The binder covered a surface of a PLAT domain-containing protein where strands meet loops. The strands presented a tryptophan, a lysine and a histidine, while the neighboring loops added threonines, a leucine and an arginine. The starting design, a 74-residue minibinder, faced this surface with its second and third helices.

Target sequence: MAIEWSTHVNTDFYGQDGDYKDNTEKVEFKSGREIEYLKNSLPKKKHTVNLWLKDTGTAKVDGKTEFQHFLDWYETTAKSGTVPCNLTDIITGSGTKQYKVKVTGWTGLRHKEVSLELTEA

Starting binder: MRELLRVLEELMRLAKAGEVKEDDFDRFMDAMFDFIPELGGPSRELWEEYIRINDAEDVSYEELERAREVILAQ

The two are predicted to dock like this:
Amino acid sequence: MAIEWSTHVNTDFYGQDGDYKDNTEKVEFKSGREIEYLKNSLPKKKHTVNLWLKDTGTAKVDGKTEFQHFLDWYETTAKSGTVPCNLTDIITGSGTKQYKVKVTGWTGLRHKEVSLELTEA
Amino acid sequence: MRELLRVLEELMRLAKAGEVKEDDFDRFMDAMFDFIPELGGPSRELWEEYIRINDAEDVSYEELERAREVILAQ
């Protein structure tokens, strides 16, 4: 059964076409026409997106920053990306799809830019 | 915008006086974060300024003046 995104965390995803990182390390950096044709013919299942989350000491709700709420939700509710989550379809911007959410890293000194892989479940 | 500029101008006054504390700077970053959605999306100049300030350990008075100019141009 799919879970819901944290109510403390925004969903203003932005990002790249991310499916190529899982595929490209196999074949893709210098691809000819055949490799690009294969990429275009595959259904996209993974997307790389980014999300900015507040993480300053002055931006706490219920004693935690948005980033801290996200990490708690990720670890406890999403089981570190193993449980599908209902989200708006990131390609069309409307309707609901189920994604497994995997954190791949973050940067930022104050607020955090979190990198995510969203895998269609 | 008026709230963001008010917070920034107070931070600039504190910076000139040598009295900035971490919380003062954090409040400015929070105000910037909140301002971006009100615009329906940042300009590239505002986005670059936001990232630069967010990732800087210290920001000089002159850098805050630059941020003010970028914000006013929105």

Each step mutated the template, meaning the best binder found up to that point. All structures and binding effects here were computed, and it would take experiments to confirm them.

## Step 1: Phe25, Asp30 and Glu57

The first step combined Phe25→Ile, Asp30→Gly and Glu57→His. On the binder's second helix, Phe25 lay against target Arg110, and Asp30 hydrogen-bonded to target Thr56, Thr58 and His111. Glu57, in a binder loop, grazed target Leu109 and Arg110.

The combination was expected to weaken binding greatly and was discarded. The variant could not be placed reliably on the target. Glycine has no side chain to replace the aspartate's hydrogen bonds, a plausible cause that this step did not isolate.

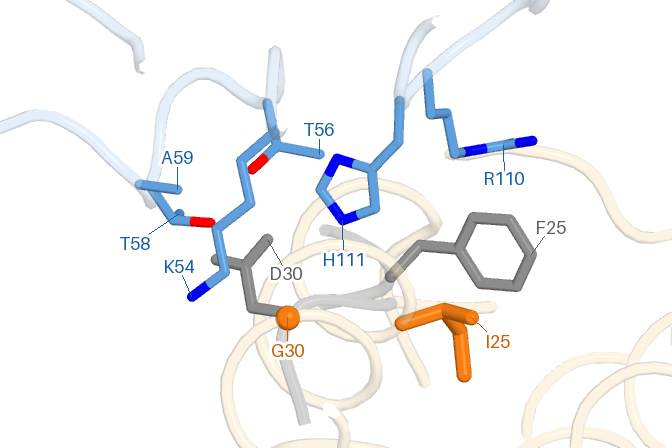
Asp30→Gly and Phe25→Ile, laid onto the earlier pose near target Thr56, Thr58, Arg110 and His111, with old side chains in gray, new ones in orange and target residues in blue. The close-ups each come from a single predicted structure, whose polar contacts are dashed; the text follows the consensus of the predictions, so the two can differ.

## Step 2: Asp26 and Asn54

Asp26→Gln was paired with Asn54→Tyr. Binder Asp26 rested on target Thr56 and Thr58. Asn54, on the third helix, nestled against target Arg110 and His111 and hydrogen-bonded to their backbone.

In the model, the pair appeared to impair binding severely, so the template stood. No dependable binding arrangement emerged. A bulky tyrosine may not fit where a small amide meets the target backbone, although the glutamine could also have contributed.

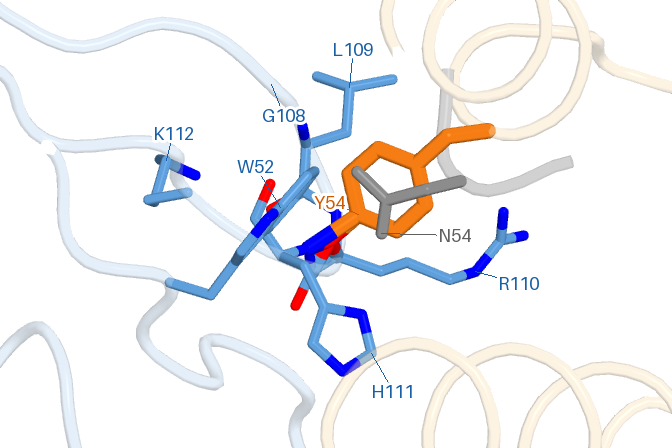
Asn54→Tyr beside target Trp52, Leu109, Arg110 and His111.

## Step 3: Asp26, Asp30 and Phe33

Asp26→Glu, Asp30→Val and Phe33→Met all fell on the second helix. Both aspartates faced target Thr56 and Thr58, while binder Phe33 sat among target Trp52, Leu53, Lys54 and His111.

The prediction for these mutations: much weaker binding. The variant had no trustworthy placement and was dropped. Valine's side chain cannot accept hydrogen bonds, so suspicion again fell on the loss of binder Asp30.

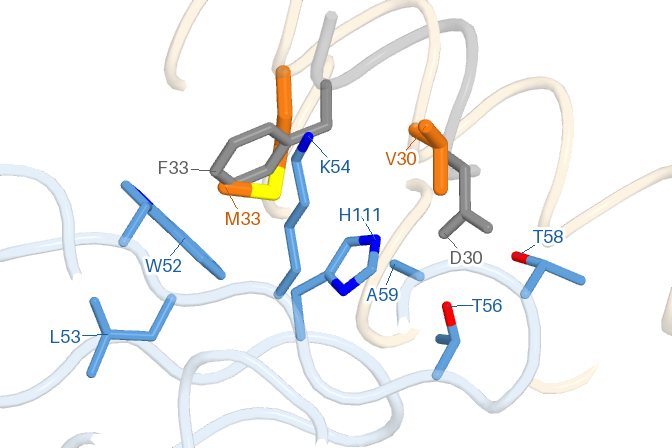
Phe33→Met and Asp30→Val with target Trp52, Lys54, Thr56, Thr58 and His111.

## Step 4: Phe25, Asp34 and Ala56

Next came Phe25→Tyr, Asp34→Leu and Ala56→Phe. Binder Phe25 and the backbone of binder Ala56 both engaged target Arg110, and binder Asp34 formed a salt bridge with target Lys54.

Under these mutations, predicted affinity moved sharply downward, and the starting design remained the template. The modelled complex was too uncertain to interpret. Leucine cannot pair with a lysine's charge, and the larger side chains may have crowded the arginine.

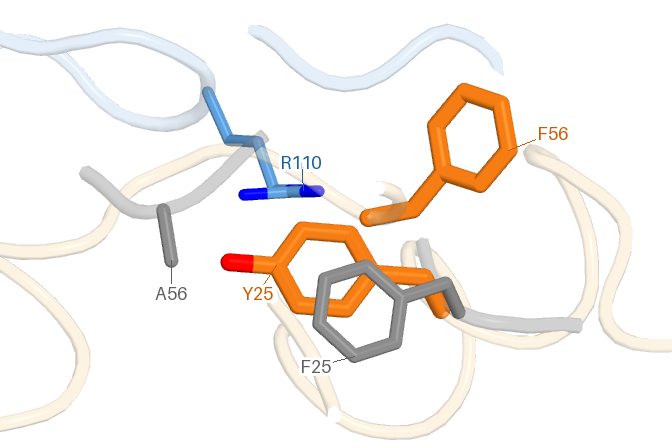
Ala56→Phe and Phe25→Tyr, laid onto the earlier pose around target Arg110.

## Step 5: Phe25

Phe25→Ile was made alone, replacing the ring that leaned on target Arg110.

With this mutation, the binder was predicted to grip the target better, and it became the template. Ile25 still touched target Arg110, which gained a salt bridge with binder Asp26. Binder Tyr50 gained a hydrogen bond to target His111, though some backbone hydrogen bonds disappeared. The smaller side chain may have let the arginine settle nearer the aspartate. This result also suggested that the loss in step 1 involved the accompanying mutations.

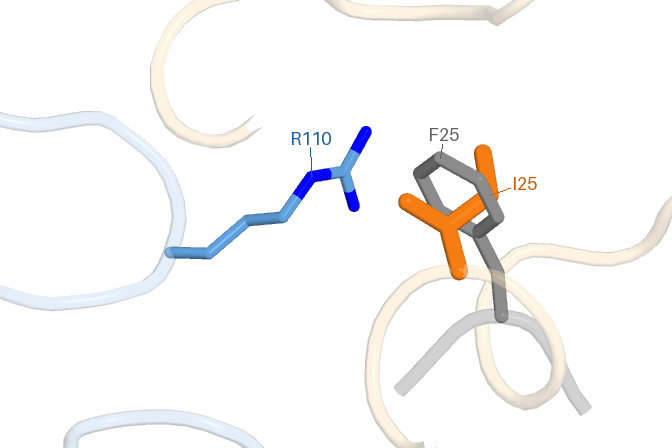
Phe25→Ile next to target Arg110.

## Step 6: Phe33

Phe33→Glu put a charge in place of the ring that contacted target Trp52, Leu53, Lys54 and His111.

The mutation was expected to weaken binding greatly and was not kept. Glu33 only brushed target His111, and the binder shifted, losing the salt bridge from its Asp26 to target Arg110. Despite the nearby lysine, this patch seemed to need a nonpolar surface, probably because burying a carboxylate strips it of water.

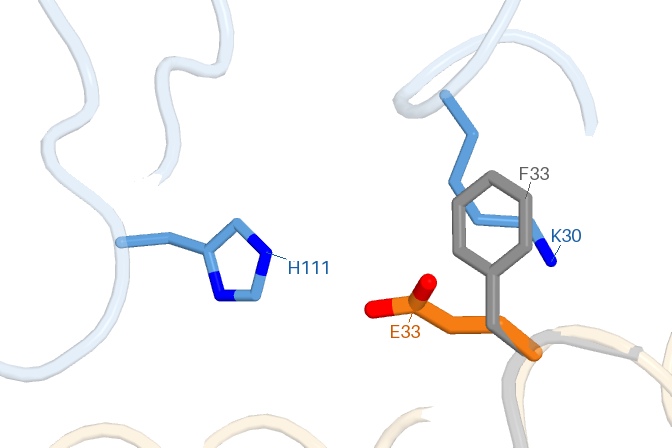
Phe33→Glu with target Lys30 and His111, the old binder laid onto the new pose.

## Step 7: Pro42, Trp47 and Glu57

This step made Pro42→Asp, Trp47→Ile and Glu57→Trp. In the binder, Pro42 had no lasting target contact, Trp47 lay against target Trp52, and the backbone of Glu57 hydrogen-bonded to target Arg110.

The set appeared to impair modelled binding and was discarded. Trp57 kept the backbone bond and reached target Leu109, but Ile47 lost touch with the target, and binder Tyr50 lost its hydrogen bond to target His111. Those losses may have outweighed the new contacts.

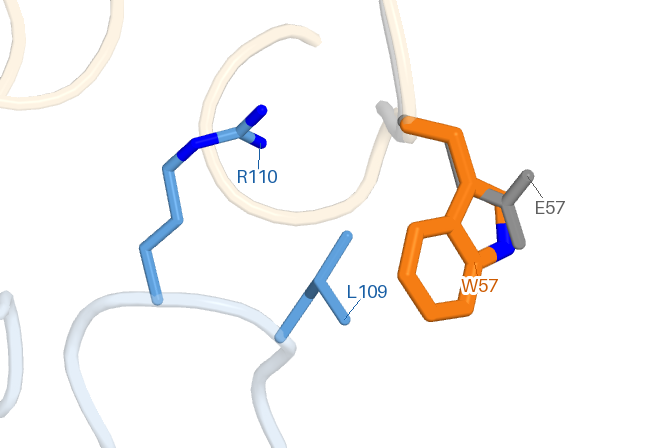
Glu57→Trp beside target Leu109 and Arg110.

## Step 8: Glu22 and Phe33

Glu22→Leu changed a residue at the fringe of target Arg110, and Phe33→Tyr added a hydroxyl to the ring lying among target Trp52, Leu53, Lys54 and His111.

The computed result for the pair: binding about as before, with no change of template. Tyr33 preserved the ring's contacts and hydrogen-bonded to target Asn10 and Glu66, while Leu22 stayed peripheral. Binder Tyr50 lost its hydrogen bond to target His111. New hydrogen bonds often just replace bonds to water, which may explain the lack of gain.

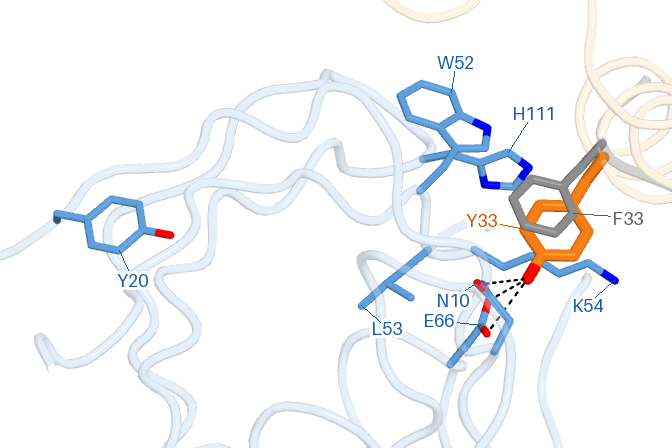
Phe33→Tyr among target Asn10, Trp52, Lys54, Glu66 and His111.

## Step 9: Arg27, Pro37 and Asp55

Arg27→Ile, Pro37→Arg and Asp55→Asn came together. In the binder, Arg27 touched target Thr58, Pro37 made no consistent contact, and Asp55 hydrogen-bonded to the backbone of target Leu109.

Under these mutations, predicted affinity moved upward, and all three entered the template. Ile27 and Asn55 kept their predecessors' contacts, while Arg37 reached target Asn10 and formed a salt bridge with target Asp12. Binder Asn54 lost a backbone bond to target Arg110. The added reach was a plausible benefit, as was removing proline from a helix, but no single mutation could be credited.

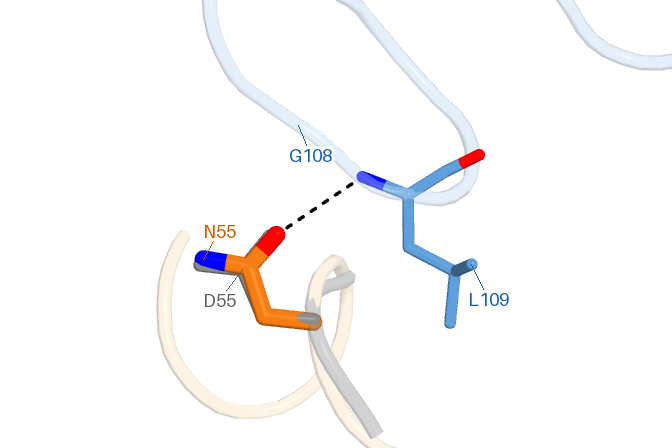
Asp55→Asn near target Gly108 and Leu109.

## Step 10: Ile51

Ile51→Val shortened a third-helix side chain that rested on target Trp52.

With valine, the binder was predicted to grip the target about the same, and the template kept isoleucine. Val51 still met the tryptophan, suggesting that the extra carbon contributed little.

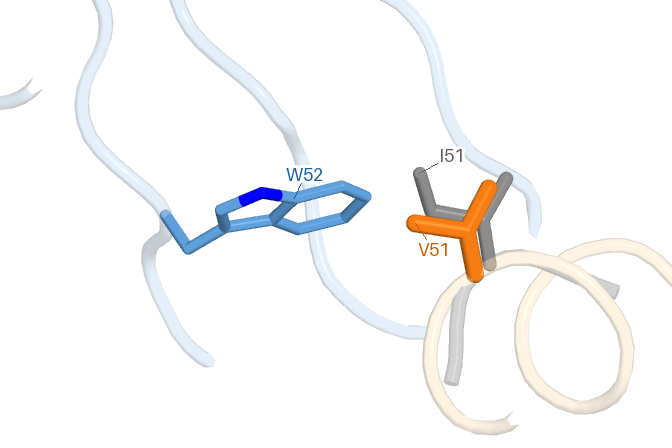
Ile51→Val against target Trp52.

## Step 11: Met29, Arg37 and Tyr50

The mutations were Met29→Asp, Arg37→Phe and Tyr50→Phe. Binder Met29 skimmed target Arg110 and His111, and binder Arg37 engaged target Asn10 and Asp12. Binder Tyr50 lay against target Trp52 and His111, hydrogen-bonding to the latter.

Together they were expected to weaken binding greatly, and none was kept. The binder shifted: Asp29 touched target His111, Phe37 met target Asp12 and Tyr14 without a salt bridge, and Phe50 retained only target Trp52. Removing polar partners while adding a charge near the histidine may have unsettled the fit.

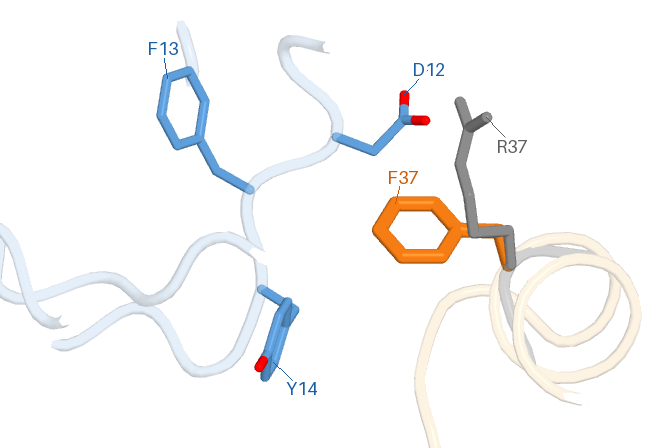
Arg37→Phe with target Asp12, Phe13 and Tyr14, the old binder laid onto the new pose.

## Step 12: Phe33 and Trp47

Phe33→Leu and Trp47→Met each replaced an aromatic side chain. The phenylalanine contacted target Trp52, Lys54 and His111, and the tryptophan contacted target Tyr14 and Trp52.

The pair appeared to improve computed binding and was carried forward. Leu33 held the same partners, whereas Met47 only grazed target Trp52. Binder Arg37 traded its salt bridge with target Asp12 for one with target Glu66 and bonded to the backbone of target Trp52, despite approaching the positive charge of target Lys54. The slimmer side chains may have made room for that move, though their effects were not separated.

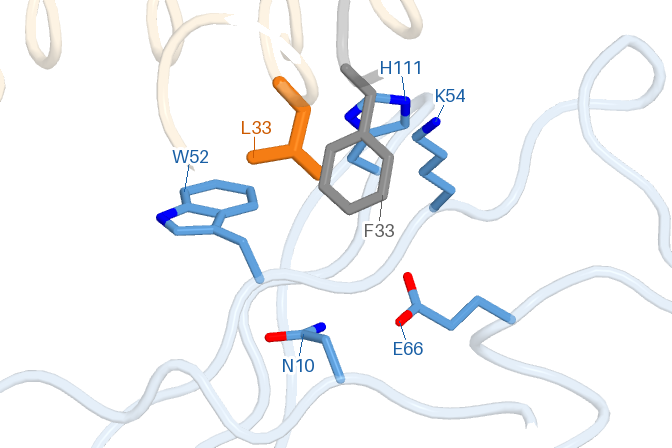
Phe33→Leu among target Asn10, Trp52, Lys54, Glu66 and His111.

## Step 13: Asp23 and Ile25

Asp23→Pro and Ile25→Val altered early second-helix residues that touched target Thr58 and Arg110, respectively.

The prediction for these mutations: essentially unchanged binding, so the template stood. Pro23 made only slight contact with the threonine, and Val25 stayed against the arginine. Target Arg110 lost bonds to binder Asp26 and Glu57 but gained others to the backbone of binder Ile53 and Asn54, perhaps an even exchange.

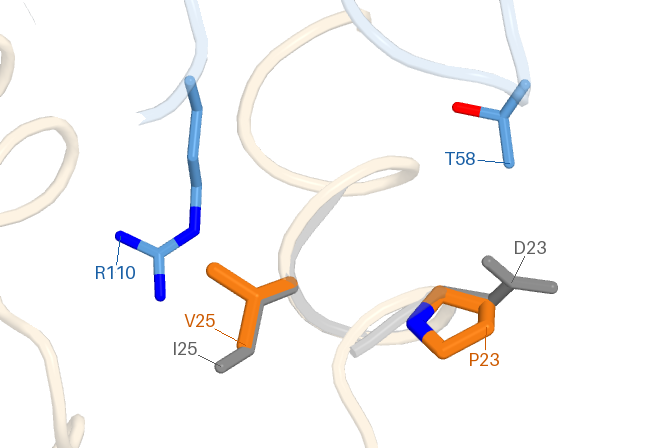
Ile25→Val and Asp23→Pro with target Thr58 and Arg110.

## Step 14: Asp30, Arg37 and Pro42

This step joined Asp30→Gly, Arg37→Gln and Pro42→Lys. Binder Asp30 hydrogen-bonded to target Thr56, Thr58 and His111. Binder Arg37 engaged target Asn10, Trp52 and Glu66, while binder Pro42 had no regular partner.

Under these mutations, modelled affinity fell steeply, and the variant was dropped. Gly30 scarcely reached target His111, Gln37 touched target Asp12, and Lys42 found no stable contact. Losing both the aspartate's hydrogen bonds and the arginine's salt bridge probably accounted for much of the fall.

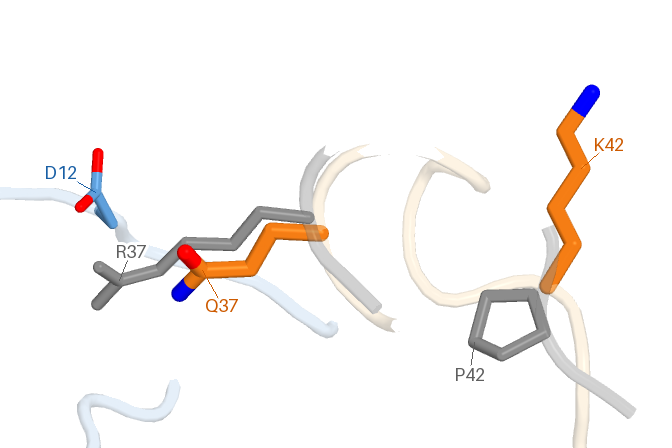
Arg37→Gln and Pro42→Lys with target Asp12, the old binder laid onto the new pose.

## Step 15: Ile36, Arg37 and Pro42

Ile36→Val, Arg37→Phe and Pro42→Ala followed. Of the old residues, only the arginine consistently engaged the target, notably at target Asn10, Trp52 and Glu66.

With these mutations, the binder was predicted to grip the target worse, so the template stayed. Phe37 lay against target Asn10 and Asp12 but made neither the salt bridge nor the hydrogen bond. That was the likeliest cause, although Val36 and Ala42, still out of contact, could have affected the binder's fold.

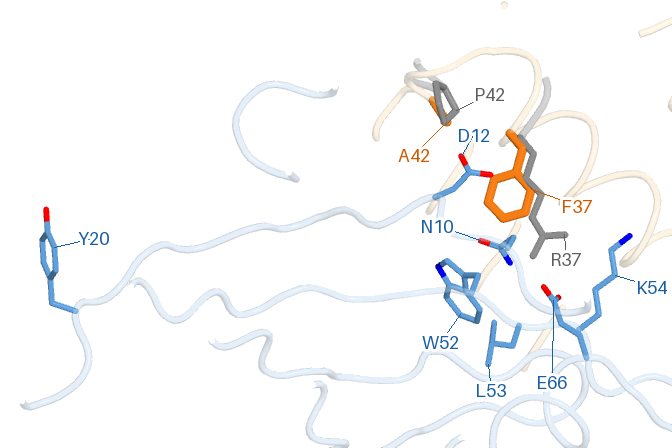
Arg37→Phe and Pro42→Ala with target Asn10, Asp12, Trp52, Lys54 and Glu66.

## Step 16: Ser43 and Ala56

Ser43→Gln and Ala56→Asp both lay in binder loops. The serine had no persistent contact, and the alanine's backbone hydrogen-bonded to target Arg110.

The pair was expected to weaken binding greatly and was set aside. Asp56 touched target Leu109 but lacked the backbone bond, Gln43 remained unengaged, and binder Tyr50 lost its hold on target Trp52 and His111. A loop change may have disturbed the seating of the third helix. Placing an acid near an arginine did not guarantee a salt bridge.

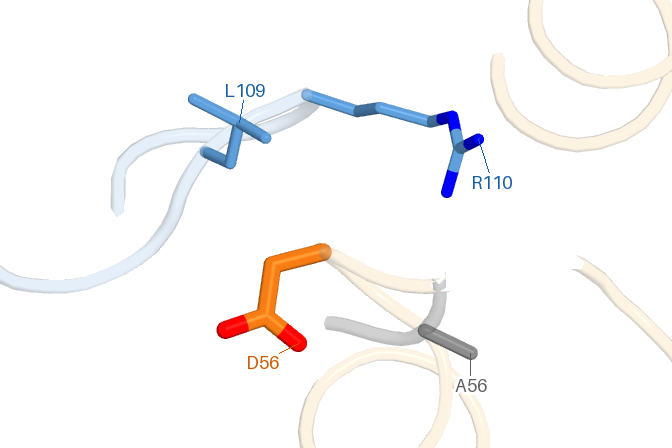
Ala56→Asp near target Leu109 and Arg110, the old binder laid onto the new pose.

## Step 17: Asp30 and Leu33

Asp30→Ser and Leu33→Val shortened neighboring side chains. The aspartate bonded to target Thr56, Thr58 and His111, and the leucine sat against target Trp52, Lys54 and His111.

In the model, the pair appeared to impair binding severely, and it was not adopted. Ser30 made only a backbone hydrogen bond to target His111, and Val33 no longer reached target Trp52. Keeping one position polar and the other nonpolar was apparently not enough when the side chains fell short of their partners.

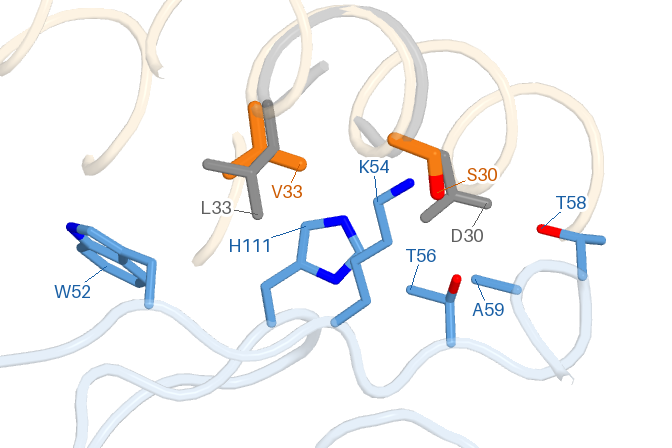
Asp30→Ser and Leu33→Val with target Trp52, Lys54, Thr56, Thr58 and His111.

## Step 18: Asp23, Ser43 and Asp58

Asp23→Glu, Ser43→Pro and Asp58→Gly were made together. In the binder, Asp23 touched target Thr58, Ser43 had no regular contact, and Asp58 brushed target Arg110.

The computed effect of these mutations: binding roughly as it was, leaving the template in place. Each new residue behaved much like the old one, and target Arg110 swapped a backbone partner, from binder Glu57 to binder Ile53. These peripheral positions seemed to tolerate the changes.

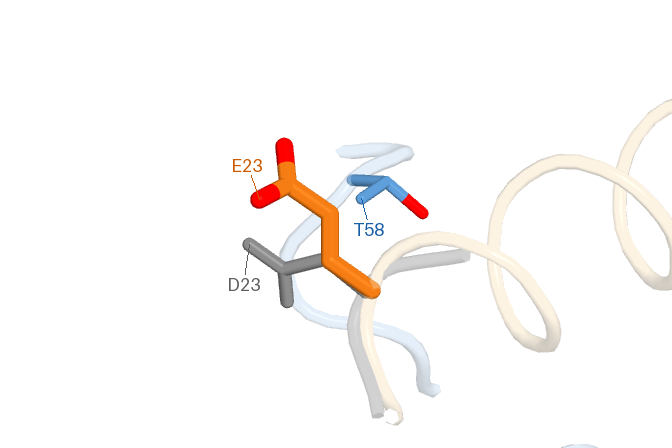
Asp23→Glu beside target Thr58.

## The resulting design

The best design was the template from step 12, predicted to bind far better than the start. It carried Phe25→Ile, Arg27→Ile, Phe33→Leu, Pro37→Arg, Trp47→Met and Asp55→Asn.

Final binder: MRELLRVLEELMRLAKAGEVKEDDIDIFMDAMLDFIRELGGPSRELMEEYIRINNAEDVSYEELERAREVILAQ

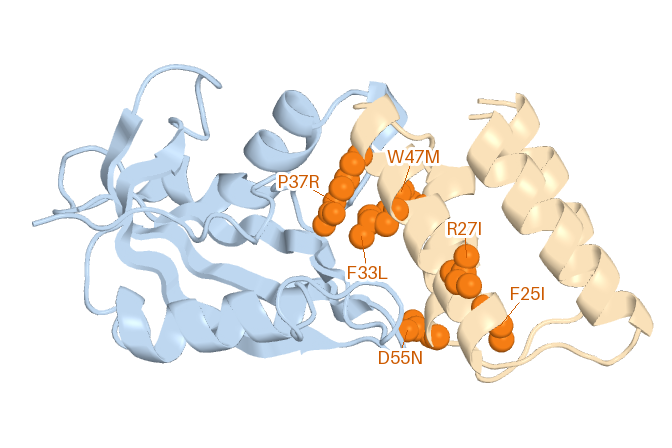
The final complex, with the target in pale blue, the binder in pale orange and the side chains that differ from the start as orange spheres.

## What the target wanted

On the binder's second helix, the predictions favored a polar anchor beside a nonpolar one. Binder Asp30 bonded to target Thr56, Thr58 and His111, and every variant replacing it fared far worse, though none changed it alone. Position 33 needed a hydrophobic side chain long enough to span target Trp52, Lys54 and His111, as leucine, phenylalanine and tyrosine did.

Around that core, the models favored complementary charges: binder Glu22 and Asp26 facing target Arg110, binder Asp34 facing target Lys54, and binder Arg37 reaching target Glu66. Isoleucine suited position 25 better than phenylalanine. On the third helix and following loop, the favored design kept Tyr50 against target Trp52 and His111, a branched nonpolar residue at 51, and small amides at 54 and 55 bonding to the target backbone. The backbone of binder Ala56 held target Arg110.

The predictions argued most directly against an acid at binder position 33. Combined mutations also cautioned against glycine, serine or valine at 30, losing the arginine at 37, a bulky ring at 54, and a ring or an acid at 56. Binder positions 23, 51 and 58 accepted the substitutions tried with little predicted effect.